Q: The target is an AraC-like protein from Burkholderiaceae.

Target sequence: MDIESFKADLTNTGYQEVLEKTYAPNQFIETHKHPFRARAVITAGEMTISWGAVSREYRVGDIFEIEAGDEHSEQYGPTGATYLVGRKFPA

Starting minibinder: SDEDMLLAYIMLGQLVDSRRYRELRERHERRRRERGREEENEEEERELERLLRRVLRRYIRRNYSHLSRREQRRLVDEVFDEIVEGDDKV

Predicted structure:
């Protein structure tokens, strides 16, 4: 995945803030929600996102989306993970 | 609360147009990526958080002038905490 193309897609589809985030090996973040929509691409490592009983693993190059208000949790892999995330804030 | 969180991110939607806010966010994100590499990171982090609070305070004073000074300060603290805690997760 070309990072510049991903950033351009974010801007063109209304994502307002772009951040790069890095997480430690095996880090777990308990279930939470937020009122912004997130769209991100994994740039290093791997992680699993769970929406209740449904889980999906994401590896380098994979894109994930989290809808505003959806409860989710995050499990980072044995080498941690880095992603570039766009945030679309509520109006 | 859910309402406080919603208000925080509505405010952020207005603040992302601010050059000052974006500069502070970029510096803060870079600091987080470098956490644990340099010992003086805590001082810069405290300064960035102080500056971010200043941006929030100005915004709230301008847009929530119907609240008392004490209520405005409490709102600044609540919004700041939501933003900073959100930086540690998706």

The structures and binding outcomes here are all model predictions, so experiments might show something different.

The first round is L6F. Binder Leu6, in helix 1, rests against target Pro35 and Pro90. Say we engineer this swap into the binder: is the prediction a gain, a loss, or no real change in binding?

A: A loss, so the starting design remains the reference, our best so far. Phe6 keeps target Pro90 but loses Pro35, and binder Asp87 gives up its backbone hydrogen bond to target Lys21. A rigid ring probably fits between the prolines less well than leucine does.

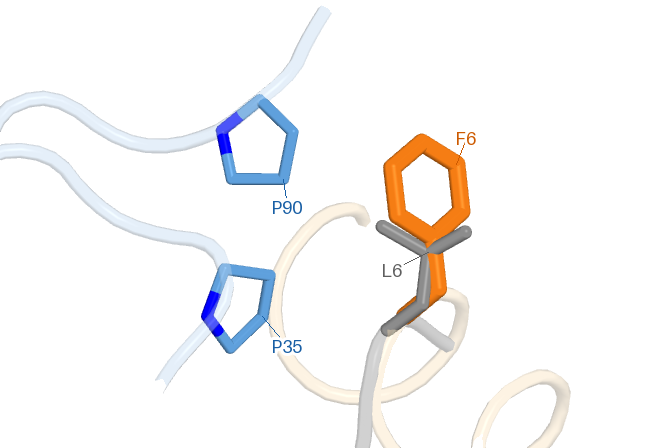
L6F beside target Pro35 and Pro90, with the old side chain gray, the new one orange and target residues blue. Dashes in these pictures mark polar contacts in a single prediction; some don't hold up in repeat predictions, and the text doesn't count them.

Q: Binder Tyr9, a turn along helix 1, lies against target Pro35, Phe36, Phe89 and Pro90. Is the Y9W variant predicted to bind more tightly than the reference?

A: No, much less tightly. No reliable bound structure emerges, so there are no new contacts to inspect. The larger indole may be hard to accommodate with the surrounding binder residues as they stand.

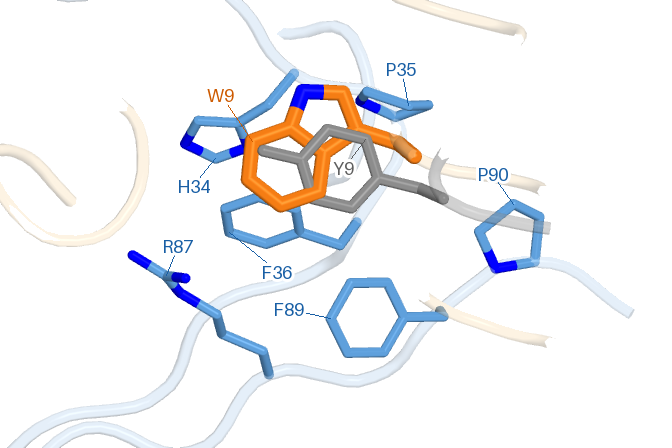
Y9W among target Pro35, Phe36, Phe89 and Pro90.

Q: In helix 2, binder Glu29 leans on target Leu19. Does E29N represent a predicted improvement in binding?

A: No, a large regression, and the binder's placement becomes uncertain. Asparagine is shorter, uncharged and less favorable in a helix, so it might lose reach to the leucine or unsettle helix 2.

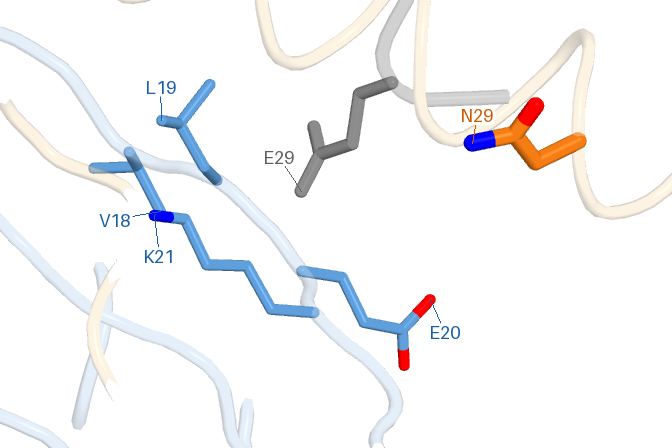
E29N overlaid on the reference pose, near target Val18, Leu19, Glu20 and Lys21.

Q: Binder Ile10, in helix 1, touches target Pro90. Say we make I10V: should we expect a gain, a loss, or no real change?

A: No real change in predicted binding, so Ile10 stays. Val10 touches target Pro90 and Ala91. Elsewhere, binder Val16 picks up target Glu17, while binder Gly86 loses a backbone hydrogen bond to target Arg87. The smaller branched side chain seems to do much the same job.

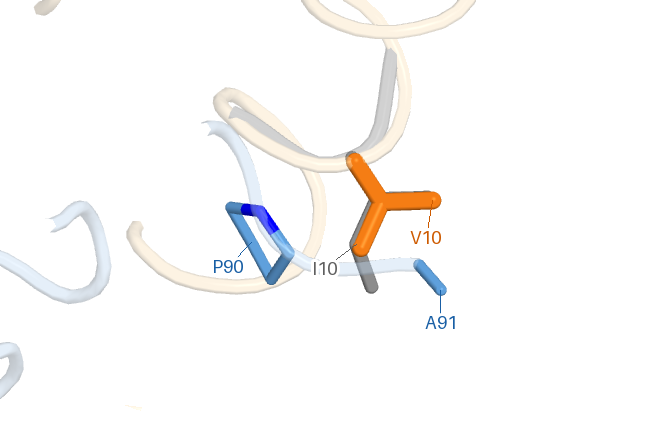
I10V next to target Pro90 and Ala91.

Q: Further along helix 1, binder Val16 contacts target Phe89. Does V16L bind more tightly than the reference in the predictions?

A: No, less tightly. Leu16 keeps Phe89 and reaches target Gln16, which binder Asp17 now also touches and hydrogen-bonds to. However, the salt bridges from binder Asp2 to target Lys33 and from binder Arg25 to target Glu17 disappear, as does binder Met5's contact with target Pro35. The extra length may shift the helix, buying local contacts at the expense of distant ones.

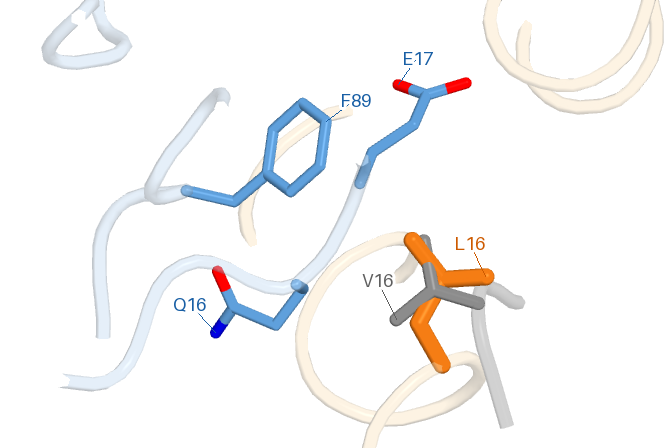
V16L with target Gln16, Glu17 and Phe89.

Q: Binder Leu12, also in helix 1, sits against target Phe89. Is L12Y an improvement in modelled binding?

A: Yes, an improvement, and this variant becomes the reference. Tyr12 retains Phe89 and adds both packing and a hydrogen bond with target Glu17, although binder Arg33 stops packing against target Glu20. Tyrosine plausibly suits this mixed surface by offering a ring to the phenylalanine and a hydroxyl to the carboxylate.

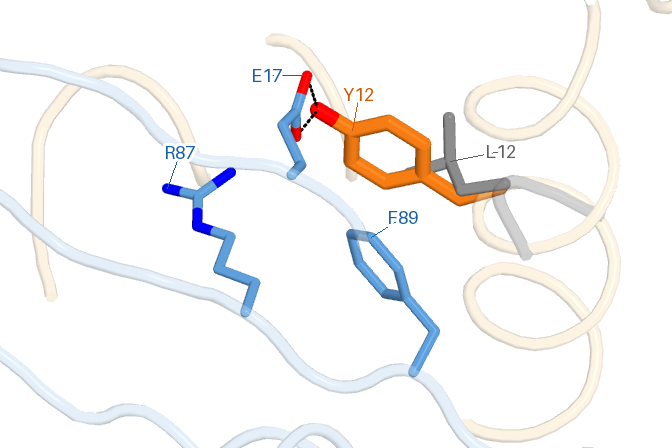
L12Y with target Glu17, Arg87 and Phe89.

Q: Its neighbor, binder Gly13, only grazes target Gln16 and Phe89. Say we introduce G13P: gain, loss, or no real change?

A: A large predicted loss, with no dependable bound arrangement. Proline lacks the backbone amide hydrogen that a helix needs, so it probably distorts helix 1 right beside the residues facing the target.

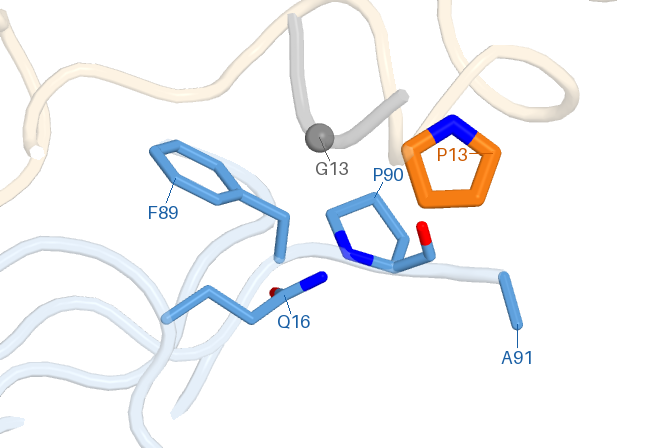
G13P overlaid on the reference pose, near target Gln16, Phe89, Pro90 and Ala91.

Q: Binder Asp88, in helix 4, makes glancing contact with target Lys21, Tyr23 and Ile29. Is D88I expected to bind more tightly than the reference?

A: No, far less tightly, and the complex cannot be modelled with confidence. Such faint contacts do not explain the drop. One possibility is that isoleucine, which branches close to the backbone, hinders the shape the binder's tail must adopt.

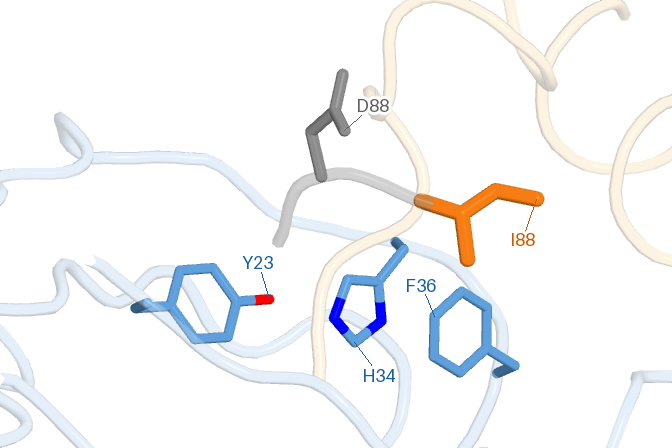
D88I overlaid on the reference pose, with target Tyr23, His34 and Phe36.

Q: Binder Tyr12 hydrogen-bonds to target Glu17 and lies against both it and Phe89. Does Y12Q improve predicted binding?

A: No, it is a large regression that leaves the binding geometry unresolved. Glutamine can donate hydrogen bonds too, but lacks the hydrophobic bulk of leucine or tyrosine. This suggests that a polar group here helps only when the packing against Phe89 is also supplied.

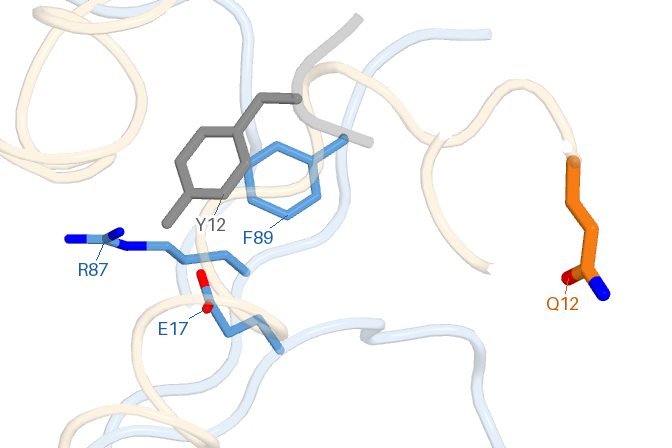
Y12Q overlaid on the reference pose, near target Glu17, Arg87 and Phe89.

Q: In the binder's tail, Lys89 has a backbone hydrogen bond with target Tyr23 and rests on Ile29 and His32. Say we engineer in K89W: gain, loss, or no real change?

A: A large loss in computed binding, with no trustworthy structure to examine. Tryptophan could in principle keep a backbone hydrogen bond, so the likelier trouble is a broad, stiff ring where a slim, flexible chain fits.

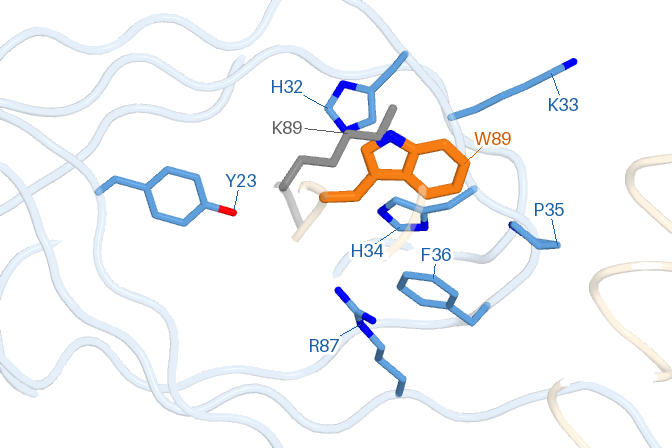
K89W near target Tyr23, His32, Lys33 and His34.

Q: In the current reference, binder Val16 touches target Gln16, Glu17 and Phe89. Is V16D predicted to bind more tightly?

A: No, much less tightly, and the binder finds no convincing position. Aspartate would put a negative charge beside target Glu17 and take nonpolar surface away from Phe89. Together with the leucine result, this points to a preference for a compact hydrophobic residue.

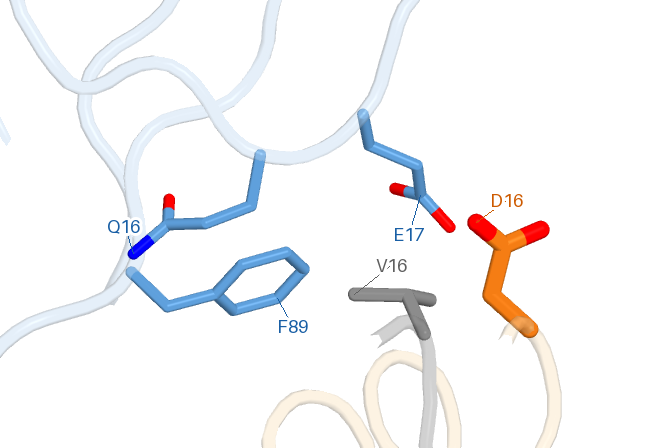
V16D beside target Gln16, Glu17 and Phe89.

Q: Binder Ile10 now lies against target Pro90 and Ala91. Does I10Y represent an improvement?

A: No, a large predicted regression, and its contacts are too uncertain to read. Since valine is tolerated, the site seems to suit a modest aliphatic side chain, with little room for a long aromatic one.

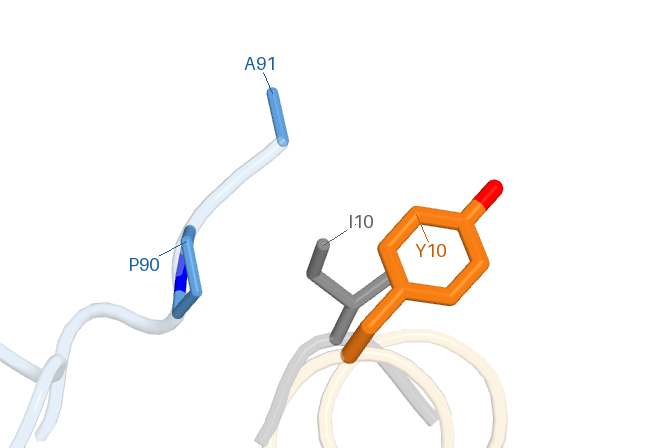
I10Y next to target Pro90 and Ala91.

Q: From helix 2, binder Tyr21 hydrogen-bonds to target Glu17. Say we make the Y21K swap: gain, loss, or no real change?

A: A large loss is predicted, without a well-defined complex. Lysine might look like a natural partner for glutamate, but opposite charge alone appears insufficient. The tyrosine ring may hold its hydroxyl in position or support the binder's own fold.

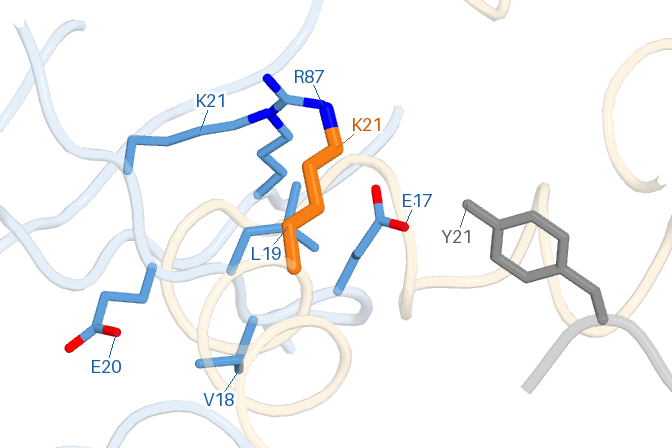
Y21K overlaid on the reference pose, near target Glu17, Leu19, Lys21 and Arg87.

Q: The binder ends at Val90, which has backbone hydrogen bonds with target His32, His34, His72 and Glu74, and nestles against Phe64, Ile66, Glu74 and Tyr83. Is V90R expected to bind more tightly than the reference?

A: No, far less tightly, and no credible docking remains. Arginine is probably too long and too highly charged for the largely hydrophobic pocket around valine. Displacing this residue would also put its backbone hydrogen bonds at risk.

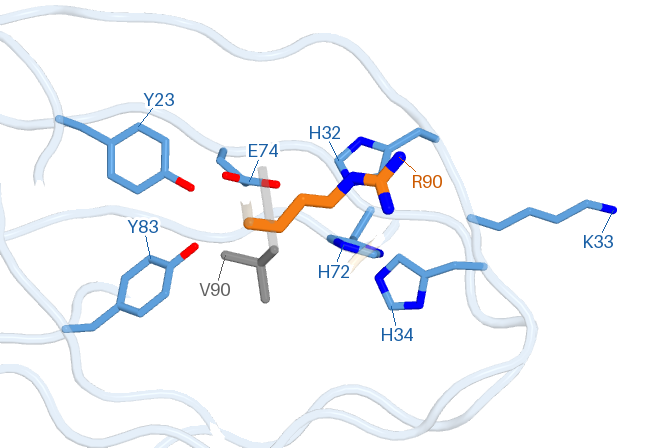
V90R overlaid on the reference pose, among target His32, His34, His72, Glu74 and Tyr83.

Q: Binder Tyr9 still contacts target Pro35, Phe36, Phe89 and Pro90. Does Y9W, made on the reference carrying L12Y, improve predicted binding?

A: Yes, an improvement, and the reference now carries both swaps. Trp9 keeps all those partners and adds target Arg87, while binder Arg25 loses its salt bridge to target Glu17. The broader ring likely covers the patch more fully.

The same swap fares far worse in round two, and the only sequence difference is at binder position 12. Tyr12, a helical turn away, may steady an arrangement that has room for the indole, though the contacts do not establish how.

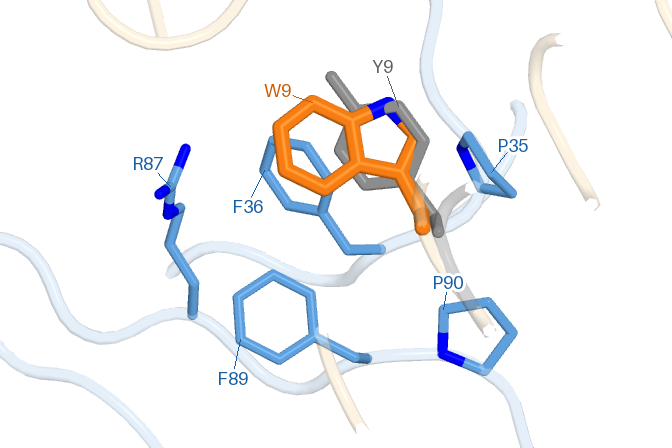
Y9W among target Pro35, Phe36, Arg87, Phe89 and Pro90.

Q: With Trp9 in place, binder Gly13 still just brushes target Gln16 and Phe89. Say we introduce G13P here: gain, loss, or no real change?

A: Again a large predicted loss, with the binder's position in doubt. The same result in both backgrounds fits the idea that proline disrupts the helix itself.

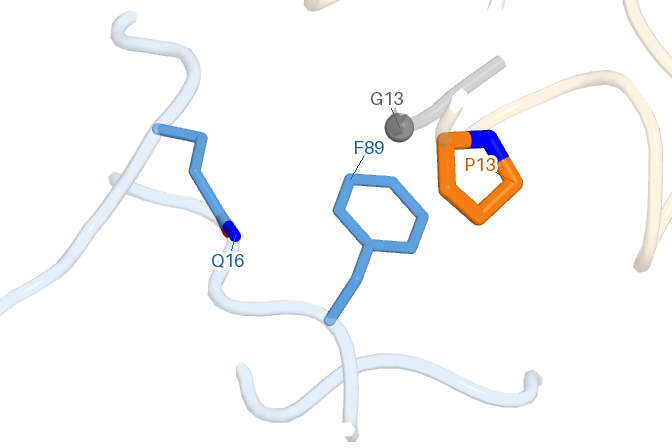
G13P beside target Gln16 and Phe89.

Q: Binder Asp4, early in helix 1, has no lasting contact with the target. Is D4E modelled to bind more tightly than the reference?

A: Yes, more tightly, so D4E joins the reference. Glu4 makes no consistent target contact either, which leaves the gain unexplained by the interface. Glutamate generally favors helices more than aspartate does, so it might stabilize helix 1 while keeping the same charge.

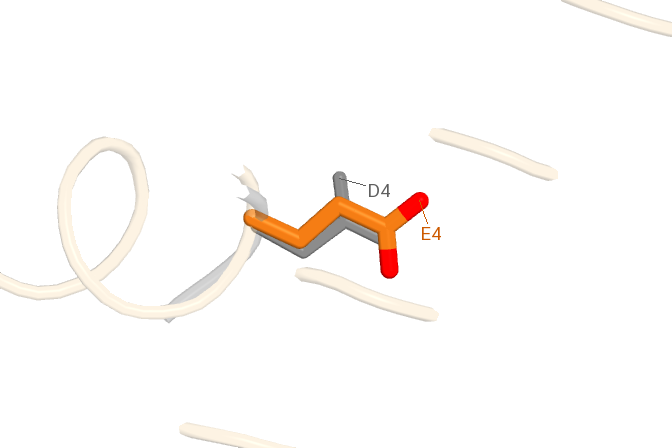
D4E, with no target residue close enough to be drawn.

Q: Binder Asp88 lightly touches target Tyr23 and Ile29. Does D88K represent an improvement?

A: No, predicted binding is neither better nor worse, and Asp88 stays. Lys88 only skims target Lys21, Tyr23 and Ile29. Since reversing the charge is tolerated and isoleucine is not, polarity or side-chain shape probably matters more here than the sign of the charge.

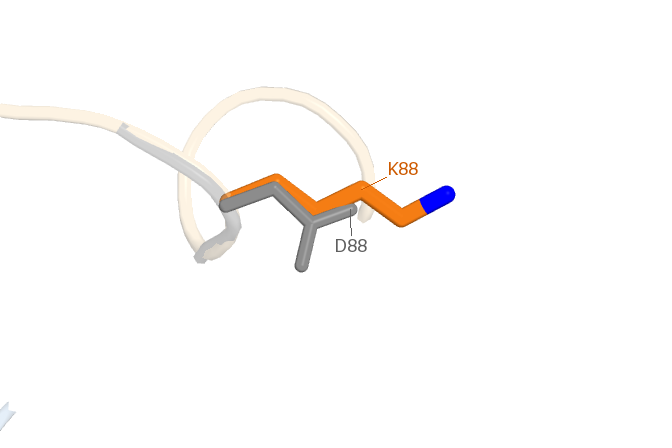
D88K, with no target residue near enough to appear.

Q: Which design comes out best overall?

A: The one carrying D4E, Y9W and L12Y. It is predicted to bind far better than the starting design, and its interface is modelled with confidence.

Final sequence: SDEEMLLAWIMYGQLVDSRRYRELRERHERRRRERGREEENEEEERELERLLRRVLRRYIRRNYSHLSRREQRRLVDEVFDEIVEGDDKV

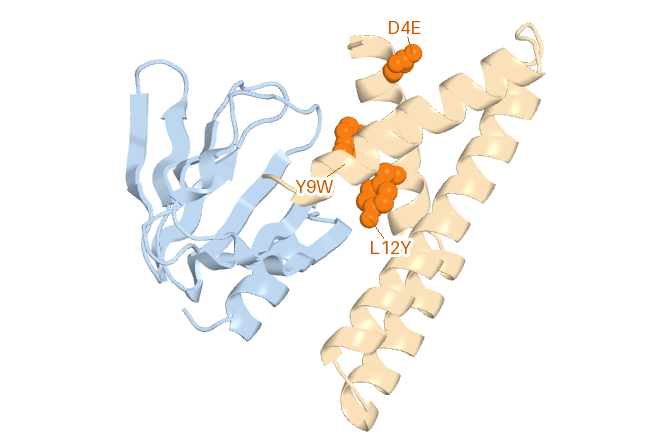
The whole final complex, with the target pale blue, the binder pale orange and the side chains that differ from the start as orange spheres.

Q: What does this target want from a binder?

A: The predictions favor a helix lying across target Pro35, Phe36, Phe89 and Pro90, together with an anchored tail. On that helix, they prefer tyrosine at binder position 12, spanning target Phe89 and Glu17, and tryptophan at 9 provided Tyr12 is present. Around these rings they favor smaller aliphatic residues: leucine at 6, isoleucine or valine at 10, and valine at 16. Glutamate at 4 appears to help indirectly.

Polar contacts border this patch in the final model. Binder Tyr21 hydrogen-bonds to target Glu17, binder Asp17 does so with target Gln16, and binder Asp2 forms a salt bridge with target Lys33, although no swap tests those aspartates.

At the other end, binder Asp87, Lys89 and Val90 hold on through backbone hydrogen bonds, and Asp87 also pairs with target Arg87. The predictions favor a small hydrophobic residue at 90 and a slender one at 89, and they accept either aspartate or lysine at 88.

They disfavor the aromatic swaps tried at binder positions 6, 10 and 89, leucine or aspartate at 16, arginine at 90, and trading the tyrosines at 12 and 21 for flexible polar chains. They also argue against proline at 13, asparagine at 29 and isoleucine at 88, where even a residue with little target contact may matter to the binder's shape.